The target is a bacterial DUF86 domain-containing protein. Its binding site is mostly helical, with hydrophobic side chains set among charged and polar ones.

Target sequence: MMPVDKERLILLIGKIDESLNILKKIMEDGESLLKDPVRMGSVKYYLIVAIEACIDICNHIVAKEHLGTPDSYSGCFDILQKFSIIDEHLAAKMTSMAKFRNLLVHLYWKVDDYRVYEILQKNLQDFKEFIKQVSSKYLINDH

The starting design is a three-helix minibinder of 64 residues: MKKEELREKAERKYERFMERESKRNAGLNNPWFEVFARELGLYLPEIQKDGTEEELRLFLDLFQ

The two are predicted to dock like this:
Amino acid sequence: MMPVDKERLILLIGKIDESLNILKKIMEDGESLLKDPVRMGSVKYYLIVAIEACIDICNHIVAKEHLGTPDSYSGCFDILQKFSIIDEHLAAKMTSMAKFRNLLVHLYWKVDDYRVYEILQKNLQDFKEFIKQVSSKYLINDH
Amino acid sequence: MKKEELREKAERKYERFMERESKRNAGLNNPWFEVFARELGLYLPEIQKDGTEEELRLFLDLFQ
Repeated sequence: MMPVDKERLILLIGKIDESLNILKKIMEDGESLLKDPVRMGSVKYYLIVAIEACIDICNHIVAKEHLGTPDSYSGCFDILQKFSIIDEHLAAKMTSMAKFRNLLVHLYWKVDDYRVYEILQKNLQDFKEFIKQVSSKYLINDH
Repeated sequence: MKKEELREKAERKYERFMERESKRNAGLNNPWFEVFARELGLYLPEIQKDGTEEELRLFLDLFQ
């Protein structure tokens, strides 16, 4: 039994932060972004990278701490909530985020770009909140 | 009839998902849920009408 690998958490958090910085840079274009398929493709790519890093963090913690077996790809966040690693409202948001990622991966041509843009404007803070709650459990004592 | 079974499964999965997640998200501002639910609600009638077996299986995978 091996404890949670703090170096892996830091690496995955770094991938989230890097993706968010790029997304925020692209968002400086405002709604003109919607008319640029190259930039919209980049948005979807970095959003997928950030979401997958969150799922990887979740699966790593669940596996290393032996917290159970998720019933689905998105179900690991409910396990984190069950053990008070993340709160109930964040778990709902992260579960939905993982399902949204399934749309981007499997139906990218179907997803309305305006809806992706709405998420960028309003929901990138959910990534920061996830990093905060995970970090407070596993990384705060490592100055 | 494998395809008809998948159609029924897709309908049930969507209905159960909407019931559970609407309760979970009541009073919560969760645009990830709202966009996901909206896109699935638009997609489900299309695959029920003209969807292949593989498109029905893909729809079920979206809930993973």

All structures here are modelled, and every effect on binding is predicted from those models rather than measured.

At the start, binder helix 2 lies across target F100, L103 and I119, with its W32 reaching target M97 and F127. Binder helix 1 meets target D78 and K99, while helix 3 and the tail run from target H106 to S72. Edits always refer to the binder.

## Variant 1

Q: How does the starting design respond to N30->D, in the loop before helix 2, and L58->F, in helix 3?

A: Predicted affinity decreases sharply, and the start remains the running best. Binder N30 hydrogen-bonds to target S96. Aspartate bonds to target N123 instead and brings a negative charge near target D126. Binder F58 also loses the leucine's contact with target H106. Repulsion, lost packing or both could be responsible.

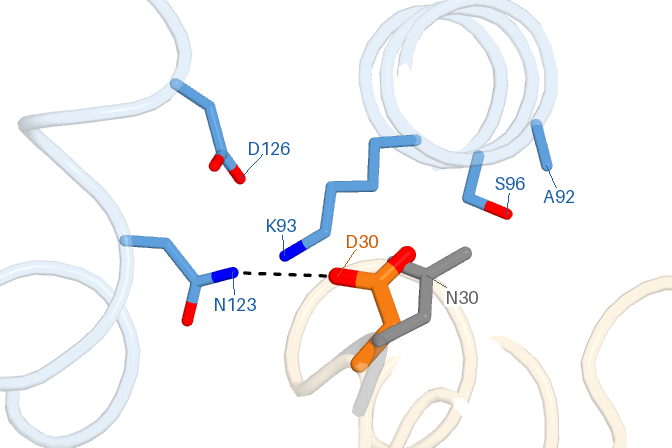
N30->D is shown with the old side chain in gray, the new one in orange, and target residues including S96, N123 and D126 in blue. The close-ups each come from a single predicted structure, whose polar contacts are dashed; the text goes by what most predictions agree on, which may be fewer bonds.

## Variant 2

Q: What follows from L28->K in the same loop and F33->Y in helix 2?

A: The variant is predicted to bind worse and is dropped. Binder L28 rests against target H89 and K93, whereas lysine only grazes H89. A positive side chain may be a poor neighbor for target K93. Either ring at binder position 33 merely brushes target S96, though that edit cannot be ruled out.

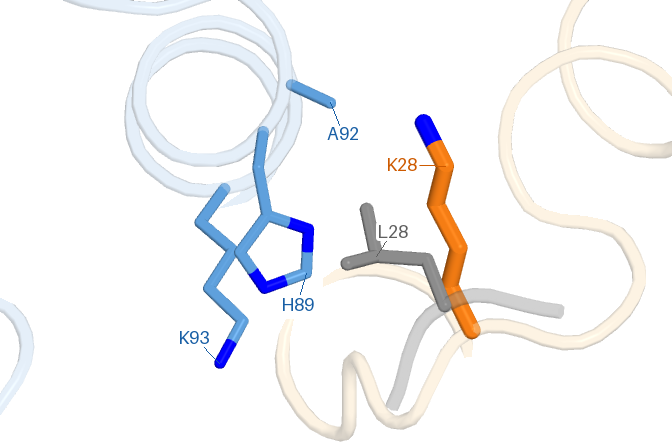
L28->K is shown with target H89, A92 and K93.

## Variant 3

Q: What do F36->M and R38->Y do in helix 2?

A: Predicted affinity decreases, so neither is kept. Binder M36 still meets target K99 and L103, but a flexible chain may fill that space less well than a flat ring. Binder Y38 removes a positive charge from beside target R115 while giving up most of the contact with it.

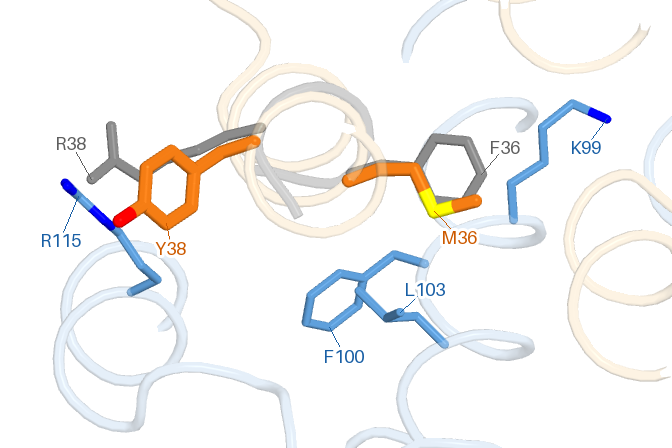
F36->M and R38->Y appear with target K99, F100, L103 and R115.

## Variant 4

Q: How does the design fare with D61->L in helix 3 and Q64->S at the tail?

A: Predicted affinity is about the same, and the running best stands. Binder residue 61 hardly reaches target N102 in either form. The tail trades backbone hydrogen bonds with target S72, Y73 and S74 for bonds with K99 and N102, which may be a roughly even exchange.

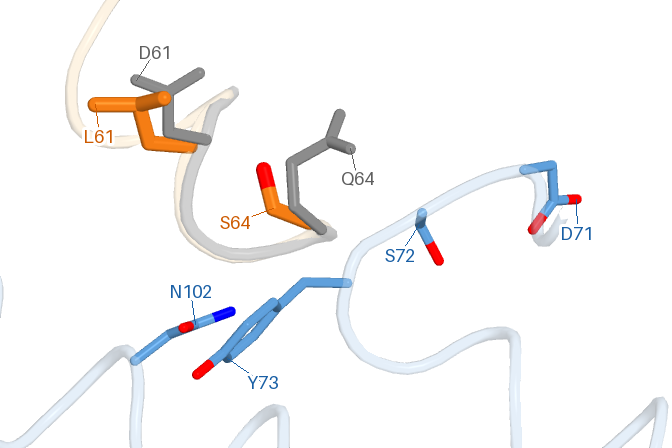
Q64->S and D61->L appear with target D71, S72, Y73 and N102.

## Variant 5

Q: What happens when helix 3 takes L62->A and F63->Y?

A: This design is predicted to bind far worse and is discarded. Binder L62 nestles among target N102, L103, H106 and L107, and alanine is too short to do the same. Binder Y63 keeps the backbone hydrogen bond to target K99, so the missing leucine is the likelier cause.

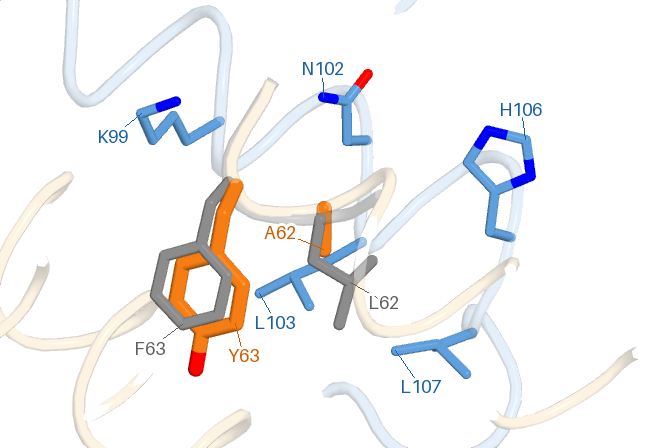
L62->A and F63->Y are drawn with target K99, N102, L103, H106 and L107.

## Variant 6

Q: What comes of R24->K in helix 1 together with L62->M?

A: Predicted affinity holds roughly steady, and the start is retained. Lysine preserves the salt bridge from binder position 24 to target D78, though contact with target A92 goes. Methionine still covers target N102, H106 and L107, suggesting that another sizeable hydrophobic residue can stand in for leucine.

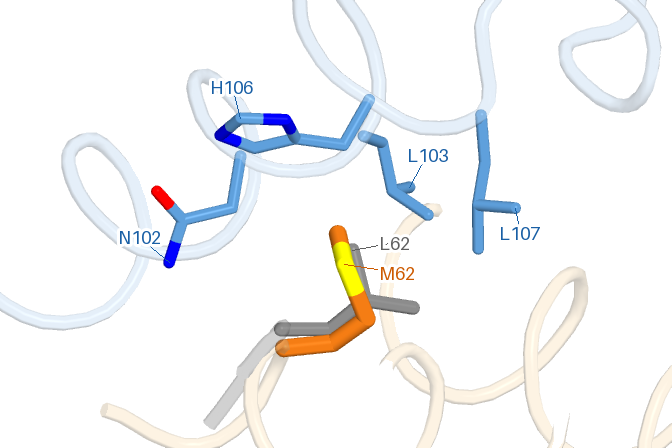
L62->M is shown with target N102, L103, H106 and L107.

## Variant 7

Q: And if R24->K is paired with E21->D, also in helix 1?

A: The prediction shows little change, and neither edit is adopted. Binder residue 21 has no lasting contact with the target at either length. Binder K24 keeps both the bridge to target D78 and the contact with target A92, so either positive residue seems to serve.

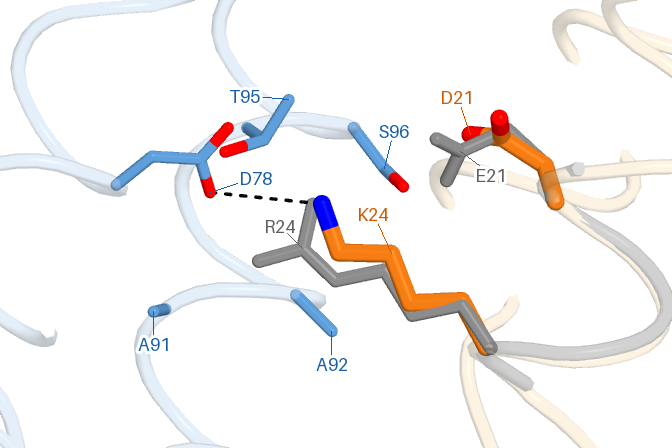
R24->K and E21->D appear with target residues including D78 and A92.

## Variant 8

Q: What is the effect of R24->Y with L62->K?

A: Predicted affinity decreases steeply, leaving the start as the running best. The binder cannot be placed reliably on the target, so its new contacts are unknown. Plausibly, tyrosine forfeits the charge pairing with target D78, while lysine brings a charge to the nonpolar surface of target L103 and L107.

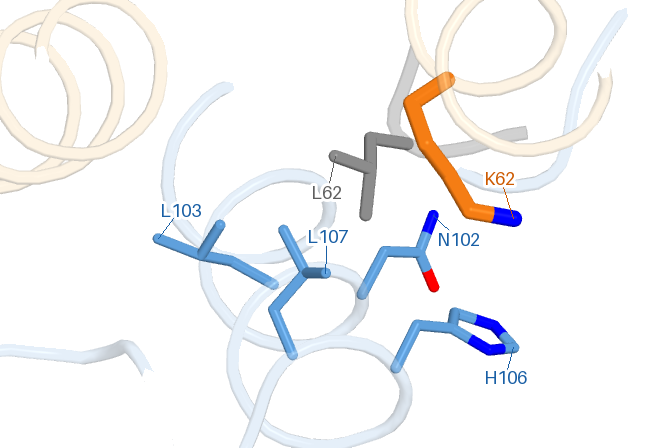
L62->K is drawn with target N102, L103, H106 and L107.

## Variant 9

Q: How do R38->E in helix 2 and D61->N in helix 3 affect the design?

A: It is predicted to bind better and becomes the running best, carrying both edits forward. Binder R38 holds a positive charge close to target R115, and glutamate turns that likely repulsion into a salt bridge. Binder N61 only skims target N102 and H106. The charge reversal is the more natural explanation, although it is not tested alone.

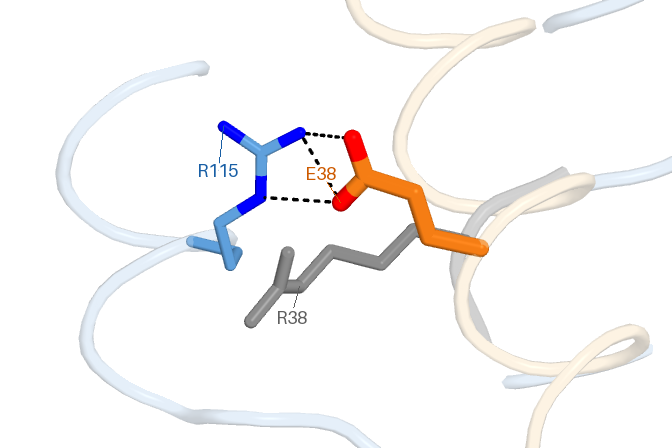
R38->E is shown with target R115.

## Variant 10

Q: What do L28->F in the loop and F36->W in helix 2 do to the new running best?

A: A large decrease in predicted affinity rules the pair out. Binder F28 spreads from target H89 to A92 and K93. Binder W36 still meets target K99 and L103 and adds a hydrogen bond to the K99 backbone. These gains do not explain the result. Binder V35 does lose target I119, so the larger rings may disturb how helix 2 sits.

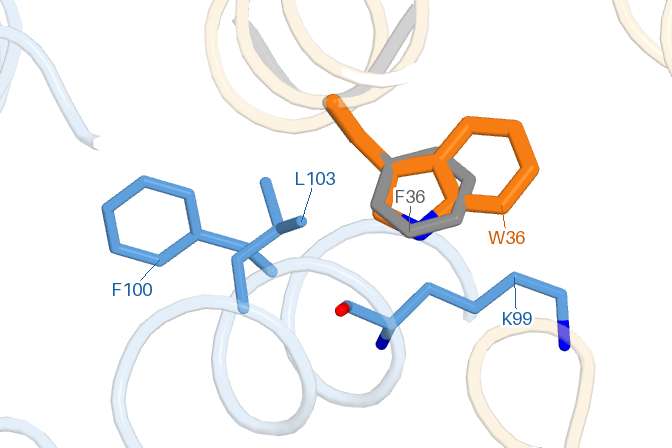
F36->W appears with target K99, F100 and L103.

## Variant 11

Q: What results from R24->M in helix 1 and Y43->F in helix 2?

A: The variant is predicted to bind worse and is set aside. Neutral methionine loses the salt bridge to target D78 and the contact with target A92. Binder F43 lies against target L107 and K110 as tyrosine does, which points toward position 24 as the cause.

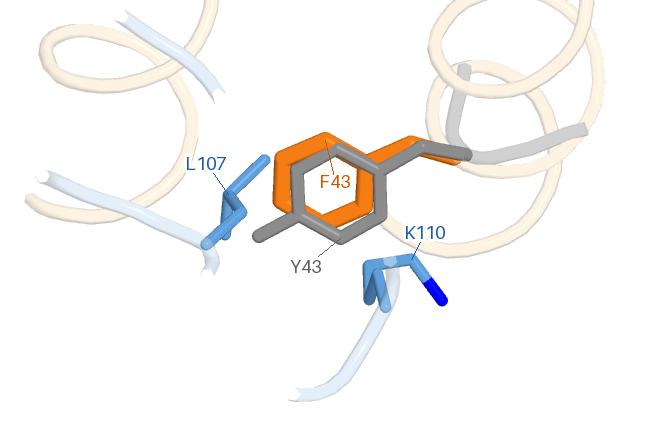
Y43->F is drawn with target L107 and K110.

## Variant 12

Q: How does helix 2 take E34->D and E46->Y?

A: Predicted affinity decreases, and the running best is unchanged. Either acid at binder position 34 makes only glancing contact with target R115. Binder E46 forms a salt bridge with target K110, while tyrosine finds no stable partner, so losing that polar link probably matters.

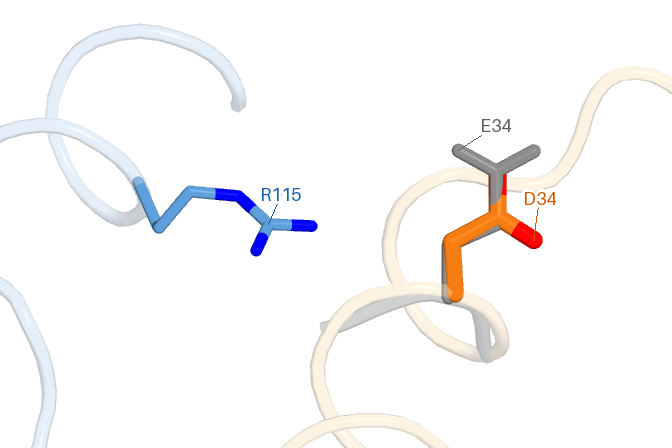
E34->D is shown with target R115.

## Variant 13

Q: What happens with P31->L and E39->T, both in helix 2?

A: Predicted affinity increases, and both edits join the running best. Where binder P31 meets only target N123, leucine also reaches E118, I119 and K122. Binder T39 gives up the glutamate's hydrogen bond to the backbone of target D112, but keeps target L103 and adds K110. Nearby, binder W32 gains target L47, and binder E34 bridges to target R115. Broader packing may explain the gain, though the edits' shares cannot be separated.

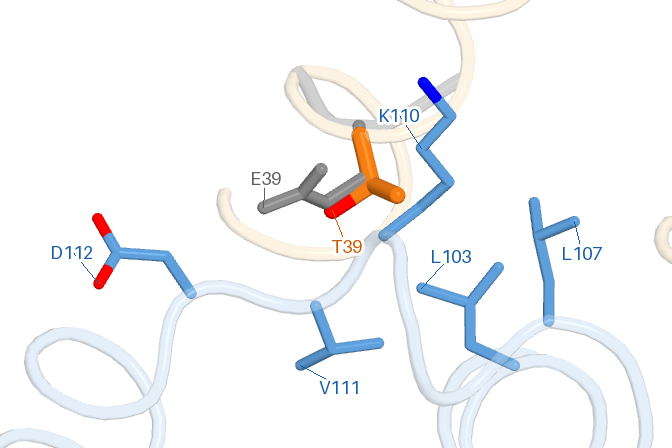
E39->T appears with target L103, L107, K110, V111 and D112.

## Variant 14

Q: What follows when E38->D and E46->Q are made along the same helix?

A: Predicted affinity stays about level, so neither is taken up. The shorter binder D38 still forms a salt bridge with target R115. Binder Q46 replaces the bridge to target K110 with a hydrogen bond, suggesting that a neutral polar partner is enough there.

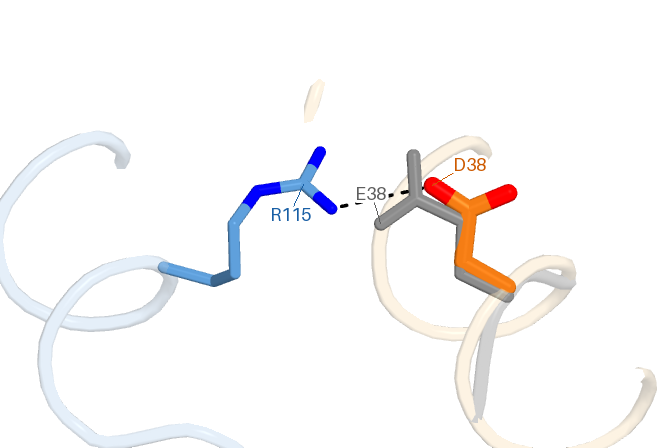
E38->D is drawn with target R115.

## Variant 15

Q: How do Y43->R in helix 2 and N61->S in helix 3 compare with the running best?

A: The variant is predicted to bind about as well and does not replace it. Binder R43 loses target L107 but stays against target K110 despite their like charges. Binder residue 61 remains at the fringe of target N102. The contacts do not show why the added positive charge is tolerated.

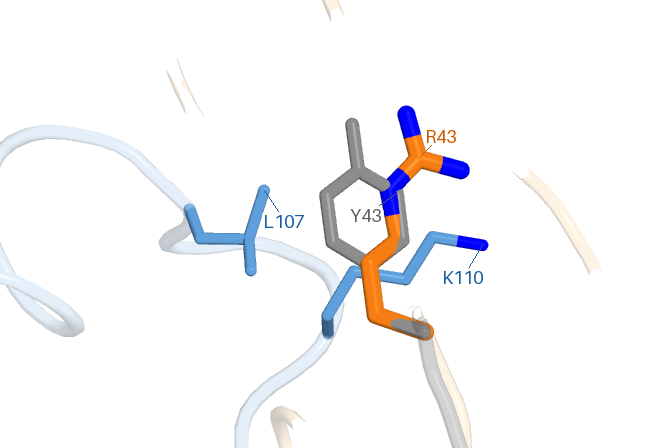
Y43->R is shown with target L107 and K110.

## Variant 16

Q: What do N29->K in the loop and Q64->N at the tail bring?

A: Predicted affinity is essentially unchanged, and the running best stays. Binder residue 29 bonds to target N123 through its backbone, which lysine does too. Binder N64 loses the hydrogen bonds to target S74, so those tail contacts seem to contribute little.

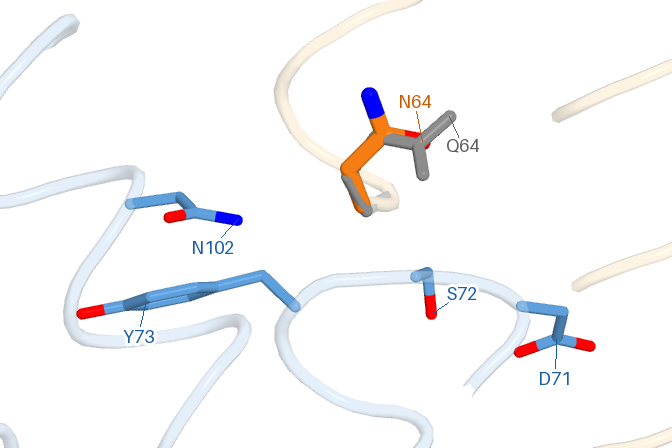
Q64->N appears with target D71, S72, Y73 and N102.

## What the predictions favor

The best design overall is variant 13, which carries P31->L, R38->E, E39->T and D61->N: MKKEELREKAERKYERFMERESKRNAGLNNLWFEVFAETLGLYLPEIQKDGTEEELRLFLNLFQ

It is predicted to bind far better than the start, and its interface is modelled with confidence.

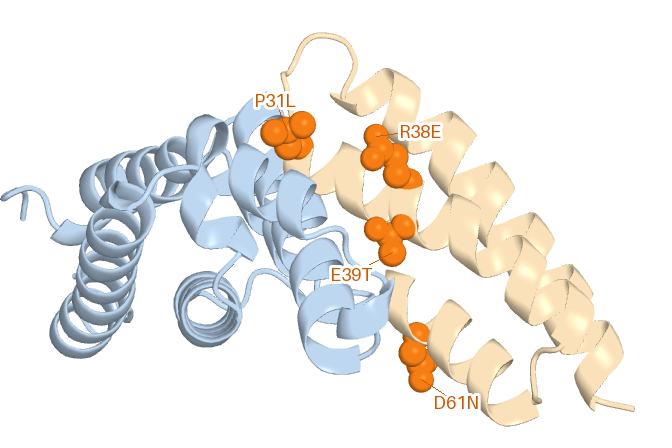
The final complex shows the target in pale blue and the binder in pale orange, with orange spheres for side chains that differ from the start.

Binder helix 2 carries most of the interface. Its W32, V35 and F36 cover the hydrophobic surface around target M97, F100, L103 and I119, although the roles of W32 and V35 are inferred from contacts alone. The predictions favor binder L31 and T39 as a pair, phenylalanine at 36, leucine or methionine at 62, and keeping L28, N30 and L58.

Around this core, they favor partners for the target's charges: arginine or lysine at binder 24 for target D78, glutamate or aspartate at binder 38 for target R115, and glutamate or glutamine at binder 46 for target K110. Binder positions 21, 29, 61 and 64 appear more forgiving.

Because the edits come in pairs, each warning is an inference. The predictions argue against an acid at binder 30 near target D126, a tiny or charged residue at binder 62, and removing the partners of target D78 or K110. They also disfavor enlarging binder 28 and 36 together, even though the larger side chains make new contacts.